# Fitting an antibody Fv to a helix-turn-helix regulator

A tyrosine on one helix of the target, a helix-turn-helix transcriptional regulator from Macrococcus, lay against a cluster of nonpolar antibody side chains. It marked the middle of the site explored here.

The target sequence, possibly a single domain of the protein: MDLIKPPNLKLKQYMIEHDIKQKELAKVLGITQSLFSQKINENRSTFSLEEVRLLCAYLGLNMHEYFFEENVPKLGLKIKED

The starting Fv: VH: QVQLVQSGAEVKKPGSSVKVSCKASGYTITYSLLHWVRQAPGQGLEWMGWIFAYNDLTQYNEKFKGRVTITADKSTSTAYMELSSLRSEDTAVYYCARYPNPGLYWGQGTTVTVSS VL: DIQMTQSPSSLSASVGDRVTITCKASQNINNNLAWYQQKPGKAPKSLISSASSLQSGVPSRFSGSGSGTDFTLTISSLQPEDFATYFCQQDYSKPFTFGQGTKVEIK

A model of the two together, with the target as the first chain:
Amino acid sequence: MDLIKPPNLKLKQYMIEHDIKQKELAKVLGITQSLFSQKINENRSTFSLEEVRLLCAYLGLNMHEYFFEENVPKLGLKIKED
Amino acid sequence: QVQLVQSGAEVKKPGSSVKVSCKASGYTITYSLLHWVRQAPGQGLEWMGWIFAYNDLTQYNEKFKGRVTITADKSTSTAYMELSSLRSEDTAVYYCARYPNPGLYWGQGTTVTVSS
Amino acid sequence: DIQMTQSPSSLSASVGDRVTITCKASQNINNNLAWYQQKPGKAPKSLISSASSLQSGVPSRFSGSGSGTDFTLTISSLQPEDFATYFCQQDYSKPFTFGQGTKVEIK
């Protein structure tokens, strides 16, 4: 089973918890807030590796945990020996 | 090993300026958020500002607006804090600190004494 | 500016005691609070971020709790190396302000 998570869920949760605005992080990356919104939602755009590195450096985040953690499998089969 | 090494102690007269350096070793400062914090004798800690060395983005505590300038030289992995128009109440130990939340790594501190 | 008020200003305790230090923010800062330890003549050392997240290498006898305006640092069993001054700091909004400090002394 695989569970498909919304894109960048850990980063989004971190931003909410710390009251960090997209505008602030867009400035860190040198991009518009509109483009940041596209990238964080993976709406026809994604963060480059350099942008991930910059976000993690600015926020003090573990890069693997926030950007490269594997998806939690959605259980497609309940049991097993089947 | 990551280290932040600051310049030596300074004695200054009122009205002058001081520039404290903070050299990073064990990594380049390009991908670093660096804070400057000071501590007057027997007092608490006071945040002065930060720099993100990648694009020189800065923000300052408004208490120091117009007197503090924070810069970085990526080629030497060194950040600088300059405080102008010094007053006796600026006597303090000045720290640089690497993010997160000025946090994992602090410089050893630079004592600045302002006296006539 | 957000004011951070620590209690007590100082305390005396013995090795093995449970020590509790509180920090109050003048407005809601969610969980945006850090705790630092500073020994005389030394730079501060980060203990806790985000109110409760223990920094790497910090002994598990240290813990943080709270959210909103009221925060607590707890040392479950005080050790000789824990005699120091402790500061809270908010990183919710600039300027990032510190509490005045709590000095923990040997009894």

Residues are numbered sequentially along each chain. Those labelled VH or VL belong to the antibody, and all others to the target. Every complex described was a computer model, and every binding outcome a prediction drawn from such models.

That tyrosine, Y58, was met by VH L33, W50 and F52. Nearby, VH Y31 reached E50, R53 and L54, while VL touched E17, H18 and D19. Each candidate carried one or more swaps and was compared with the reference, the best design up to that point.

## CDR-L1 and the surroundings of Y58

VL N32S, in CDR-L1, left predicted binding about the same. The asparagine had both hydrogen-bonded to H18 and packed against it, whereas the shorter serine kept only the bond. VL N31 lost its hydrogen bond to E17, and VH N55 gained one to the K27 backbone. A small polar group seemed sufficient here, but the starting design remained the reference.

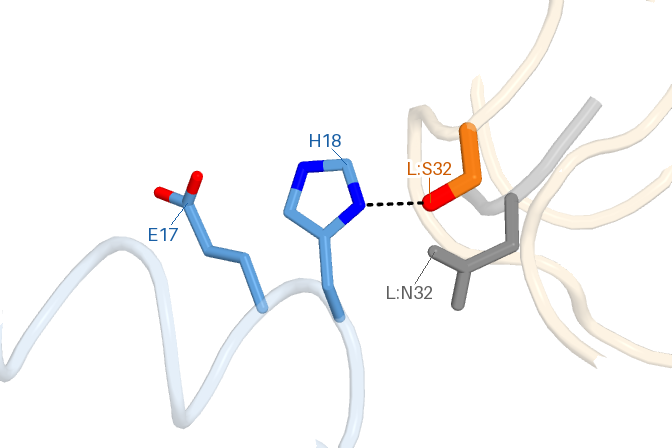
VL N32S near target E17 and H18, with the old side chain gray, the new one orange and target residues blue. Throughout, dashed lines are the polar contacts of just the one model drawn; the text counts only contacts that most of the models share.

VH L33Y, in CDR-H1, was predicted to be severely damaging. Leucine had rested against Y58, and with tyrosine the complex could not be modelled reliably. A long, rigid ring may not fit in a space shared with VH W50 and F52.

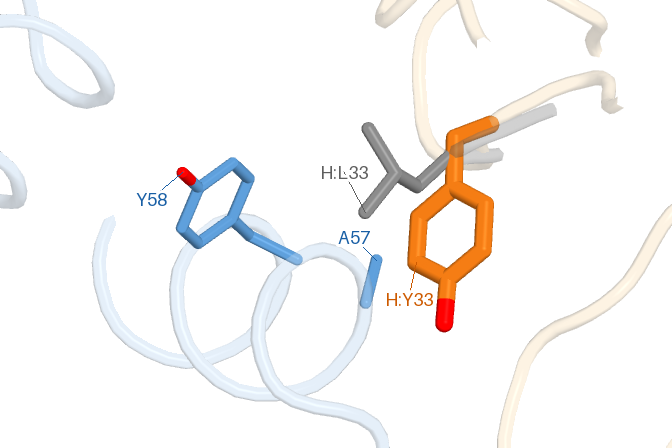
VH L33Y beside target A57 and Y58.

The combination VH Y54F with VL N32S/K94Q came out behind in the prediction. In the reference, VH Y54 lay against L54, VL N32 engaged H18, and VL K94 in CDR-L3 had no lasting contact. The candidate's placement was uncertain. Since VL N32S had been tolerated alone, suspicion fell on the other swaps or on the combination, without singling one out.

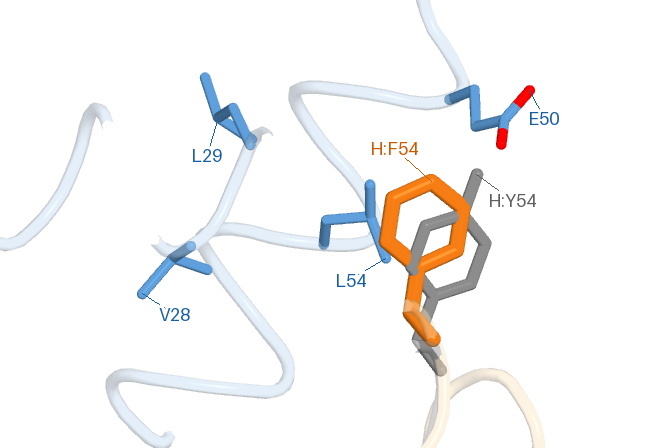
VH Y54F among target V28, L29, E50 and L54.

With VH L33V/N55Y and VL Y92L, predicted affinity decreased sharply. These swaps altered the leucine against Y58, the asparagine bonded to the V28 backbone, and the CDR-L3 tyrosine that bonded to and packed against D19. No dependable arrangement emerged. Leucine cannot replace a tyrosine's hydroxyl, but the loss could not be assigned to any one swap.

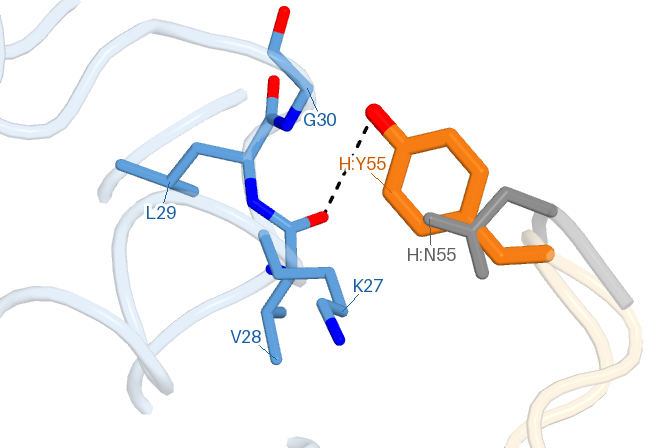
VH N55Y next to target K27, V28, L29 and G30.

## CDR-H2 against V28 and L54

VH F52V made predicted binding much weaker. The phenylalanine had spanned V28, L54, A57 and Y58, a largely hydrophobic patch, and the valine candidate found no convincing position on the target. Valine is also nonpolar, but was probably too short to cover that surface.

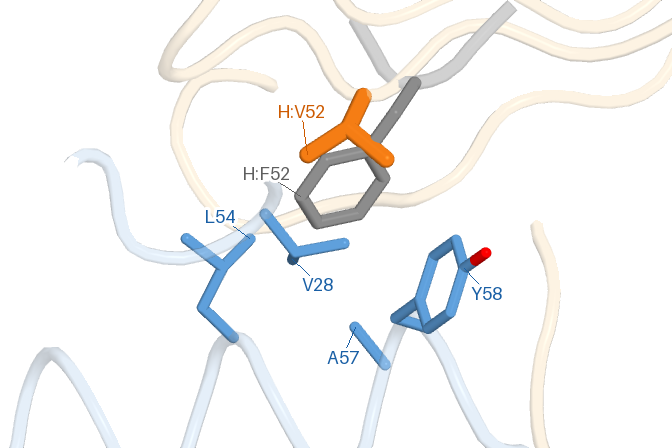
VH F52V facing target V28, L54, A57 and Y58.

VH Y54W was predicted to be tolerated, though it did not displace the reference. Tryptophan leaned on L54 just as tyrosine had. The position apparently had room for a larger ring and no particular need for the hydroxyl, yet the added surface found no new partner.

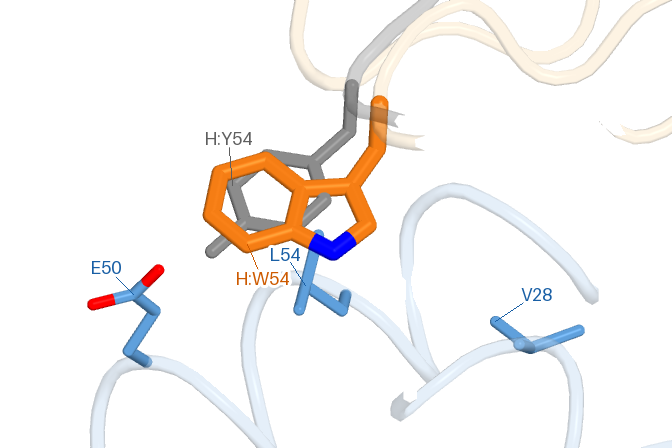
VH Y54W near target V28, E50 and L54.

The VH F52K candidate fell far behind in the prediction. The ring that had covered V28, L54, A57 and Y58 was gone, and the model gave no trustworthy replacement contacts. Lysine has length, but it is narrow, flexible and costly to bury. Together with the valine result, this suggested a need for a broad nonpolar face.

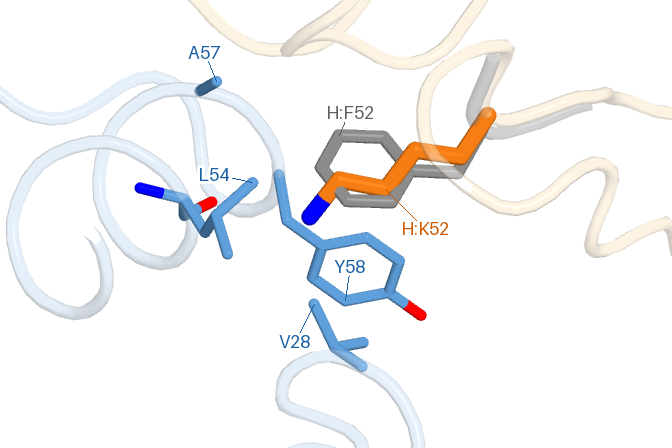
VH F52K, with the variant laid onto the earlier design's pose, by target V28, L54, A57 and Y58.

For VH N55A, predicted affinity decreased. Asparagine had hydrogen-bonded to the V28 backbone, which a methyl group cannot do, and the docking became uncertain. This polar link may have helped fix CDR-H2 at the rim of the hydrophobic patch.

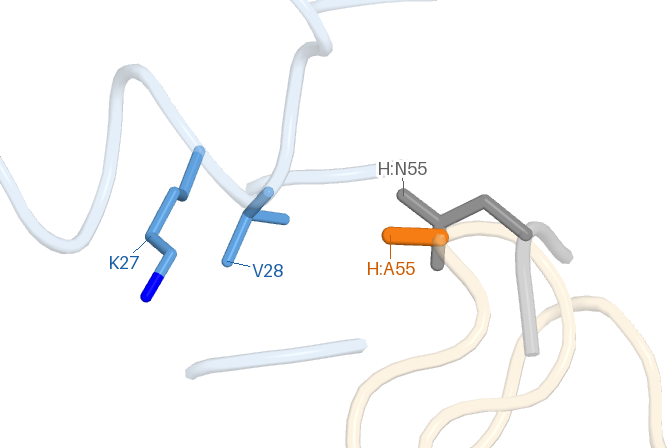
VH N55A beside target K27 and V28.

## CDR-L3 and CDR-H1 along the Y58 helix

VL P95R, in CDR-L3, was predicted to be advantageous and became the reference. Neither proline nor arginine touched the target steadily, but other contacts shifted. VL K94 now packed against Y58, VL Y92 bonded to the E17 backbone, and VH N55 to the K27 backbone. VL N31 gave up its bond to E17, and VL N32 its packing on H18. The benefit was probably indirect, perhaps because removing proline's ring let the loop settle differently.

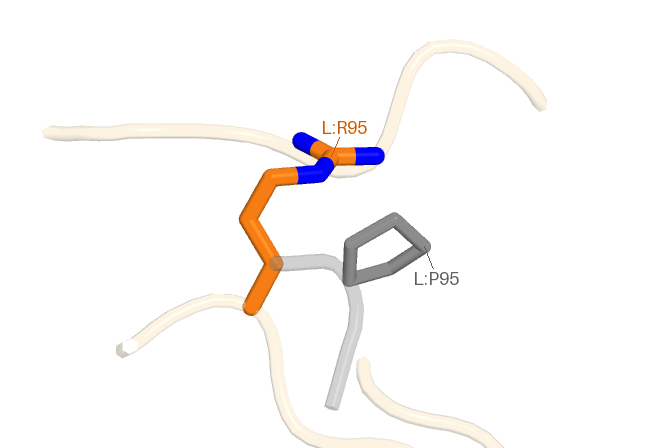
VL P95R, with the old binder laid onto the new pose and no target residue close enough to draw.

Predicted binding was far weaker after VL K94N. In the new reference, this lysine lay along Y58 and L59, whereas the asparagine candidate had no well-defined fit. Lysine's hydrocarbon stem can pack against nonpolar neighbours while its charged tip stays solvated, and a short amide probably could not do the same.

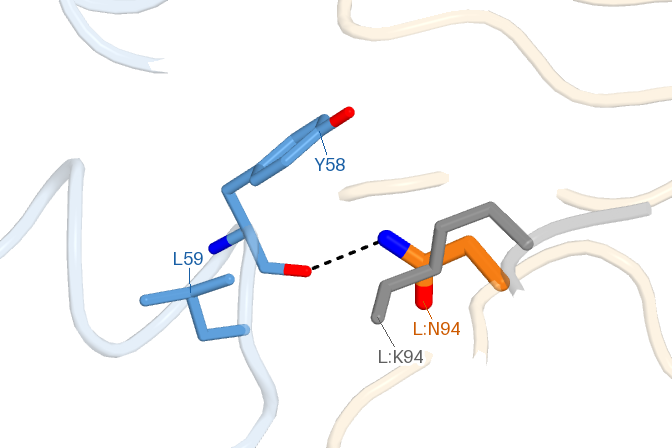
VL K94N near target Y58 and L59.

VH Y31Q, in CDR-H1, was damaging in the prediction. Tyrosine had hydrogen-bonded to E50 while packing against R53 and L54, but glutamine only grazed A57. Although glutamine can form hydrogen bonds, it apparently could not replace a ring that lay along the helix and held a hydroxyl toward the carboxylate.

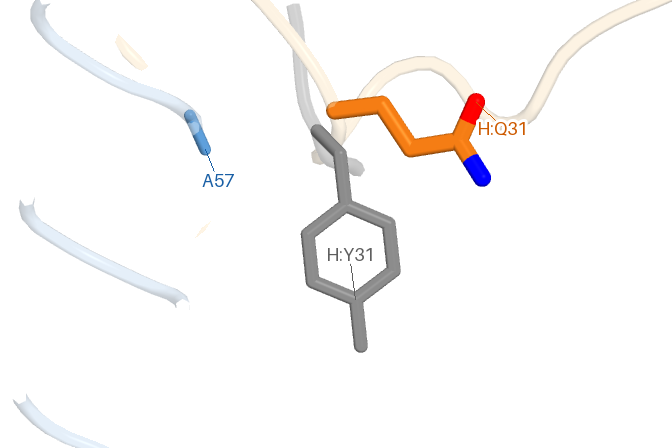
VH Y31Q, with the old binder laid onto the new pose, near target A57.

## The VH loops and the turn at G60

VH P100S, in CDR-H3, had little effect on predicted affinity and was not kept. Proline had packed against A57 and G60, while serine merely brushed E81 near the target's C-terminus. Meanwhile, VH N101 gained packing on G60 and a hydrogen bond to its backbone, which may have offset the loss.

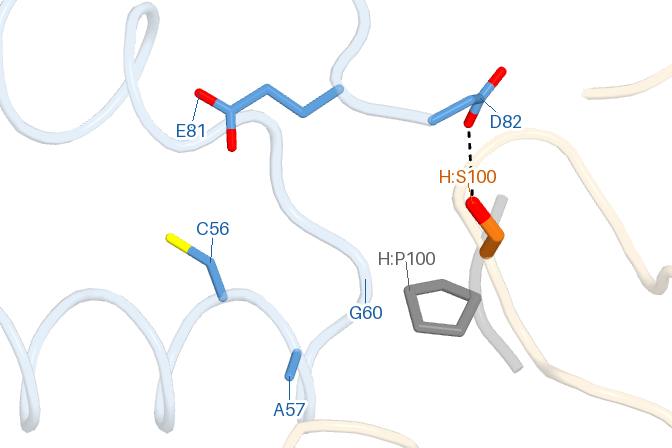
VH P100S with target C56, A57, G60, E81 and D82.

VH S32L was likewise neutral in the prediction, leaving the reference unchanged. Neither side chain at this CDR-H1 position made a persistent target contact. Despite sitting between VH Y31 and L33, the added hydrophobic bulk seemed to have nothing on the target to pack against.

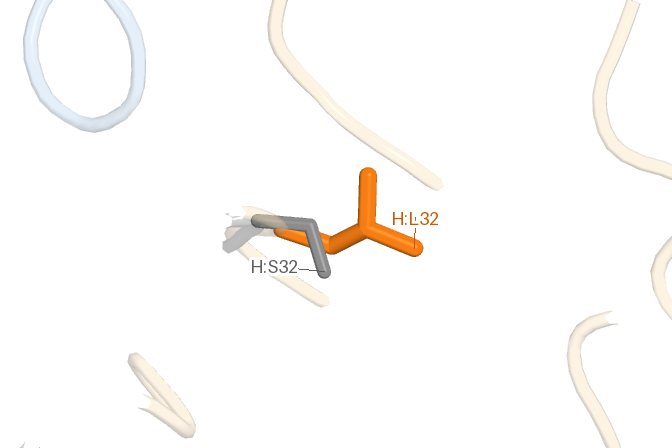
VH S32L, with no target residue close enough to draw.

VH P102Q/G103T with VL N31K came out ahead in the prediction, and all three swaps were carried forward. None of the replaced residues had held a steady contact in the reference, and neither did VH T103 or VL K31. VH Q102, however, hydrogen-bonded to the backbone of G60, in the loop after the Y58 helix, including through its own main chain. VH N101 also paired with that backbone, VH Y99 packed against L59, and VL N30 bonded to the E17 backbone. VH P100 lost its packing on G60, and VL Y92 its bond to the E17 backbone.

Proline lacks a backbone NH, so replacing it plausibly helped CDR-H3 pair with the target loop. No candidate isolated that swap, however, so the credit belonged to the set.

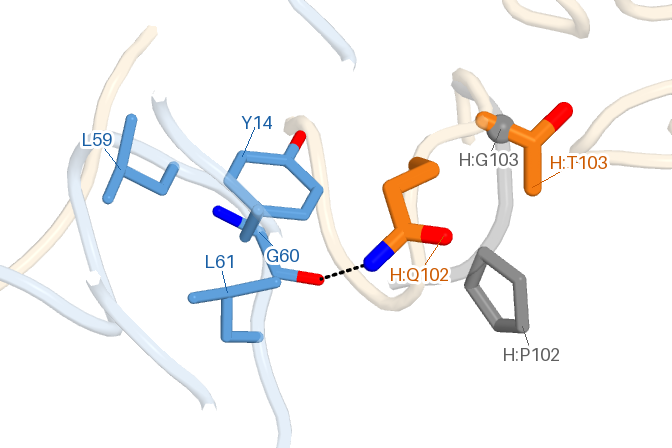
VH P102Q/G103T, with the old binder laid onto the new pose, near target Y14, L59, G60 and L61.

## CDR-L1 against E17

With VL N30L, predicted affinity increased, and the candidate became the reference. Asparagine's hydrogen bond to the E17 backbone gave way to leucine packing against that residue. VL Y92 regained its bond to the E17 backbone and packed there too, while VL K94 lost contact with Y58. Glutamate has nonpolar carbons beneath its charge, and leucine may have covered them while VL Y92 took over the polar role.

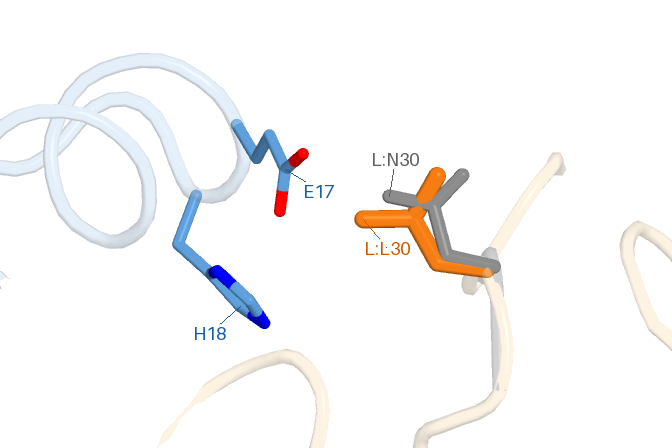
VL N30L, with the old binder laid onto the new pose, by target E17 and H18.

VL L30M gave weaker predicted binding and was set aside. Methionine packed against E17 as leucine had, and VL K94 even recovered its contact with Y58, so the contacts did not explain the drop. The more flexible side chain may have cost more to hold in place.

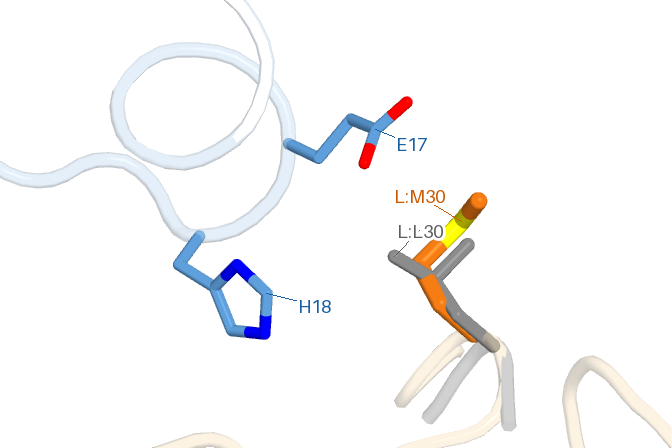
VL L30M beside target E17 and H18.

## The resulting interface

The best design overall carried VH P102Q/G103T and VL N30L/N31K/P95R. Its predicted binding was far stronger than that of the starting Fv, with moderate confidence in the modelled interface.

Its sequences: VH: QVQLVQSGAEVKKPGSSVKVSCKASGYTITYSLLHWVRQAPGQGLEWMGWIFAYNDLTQYNEKFKGRVTITADKSTSTAYMELSSLRSEDTAVYYCARYPNQTLYWGQGTTVTVSS VL: DIQMTQSPSSLSASVGDRVTITCKASQNILKNLAWYQQKPGKAPKSLISSASSLQSGVPSRFSGSGSGTDFTLTISSLQPEDFATYFCQQDYSKRFTFGQGTKVEIK

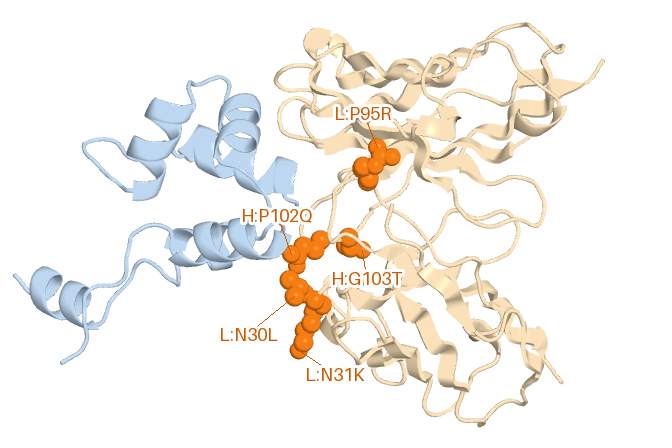
The whole final complex, with the target pale blue, the binder pale orange and side chains that differ from the start as orange spheres.

The predictions favored a nonpolar core over V28, L54, A57 and Y58: a broad ring at VH F52, leucine at VH L33, and the untested VH W50 alongside. Around it, they favored VH Y31 reaching E50, an aromatic residue at VH position 54, VH N55 bonding to the K27 and V28 backbone, and the long side chain of VL K94 against L59.

At the edges, the favored design paired the main chain of VH N101 and Q102 with G60, set VL L30 and Y92 against E17, and kept a small polar residue, VL N32, at H18. Arginine was preferred to proline at VL position 95, apparently for an indirect effect.

The predictions argued against a small or charged residue at VH position 52, tyrosine at VH position 33, and methionine in place of VL L30. They also disfavored giving up the ring of VH Y31, the amide of VH N55 or the length of VL K94.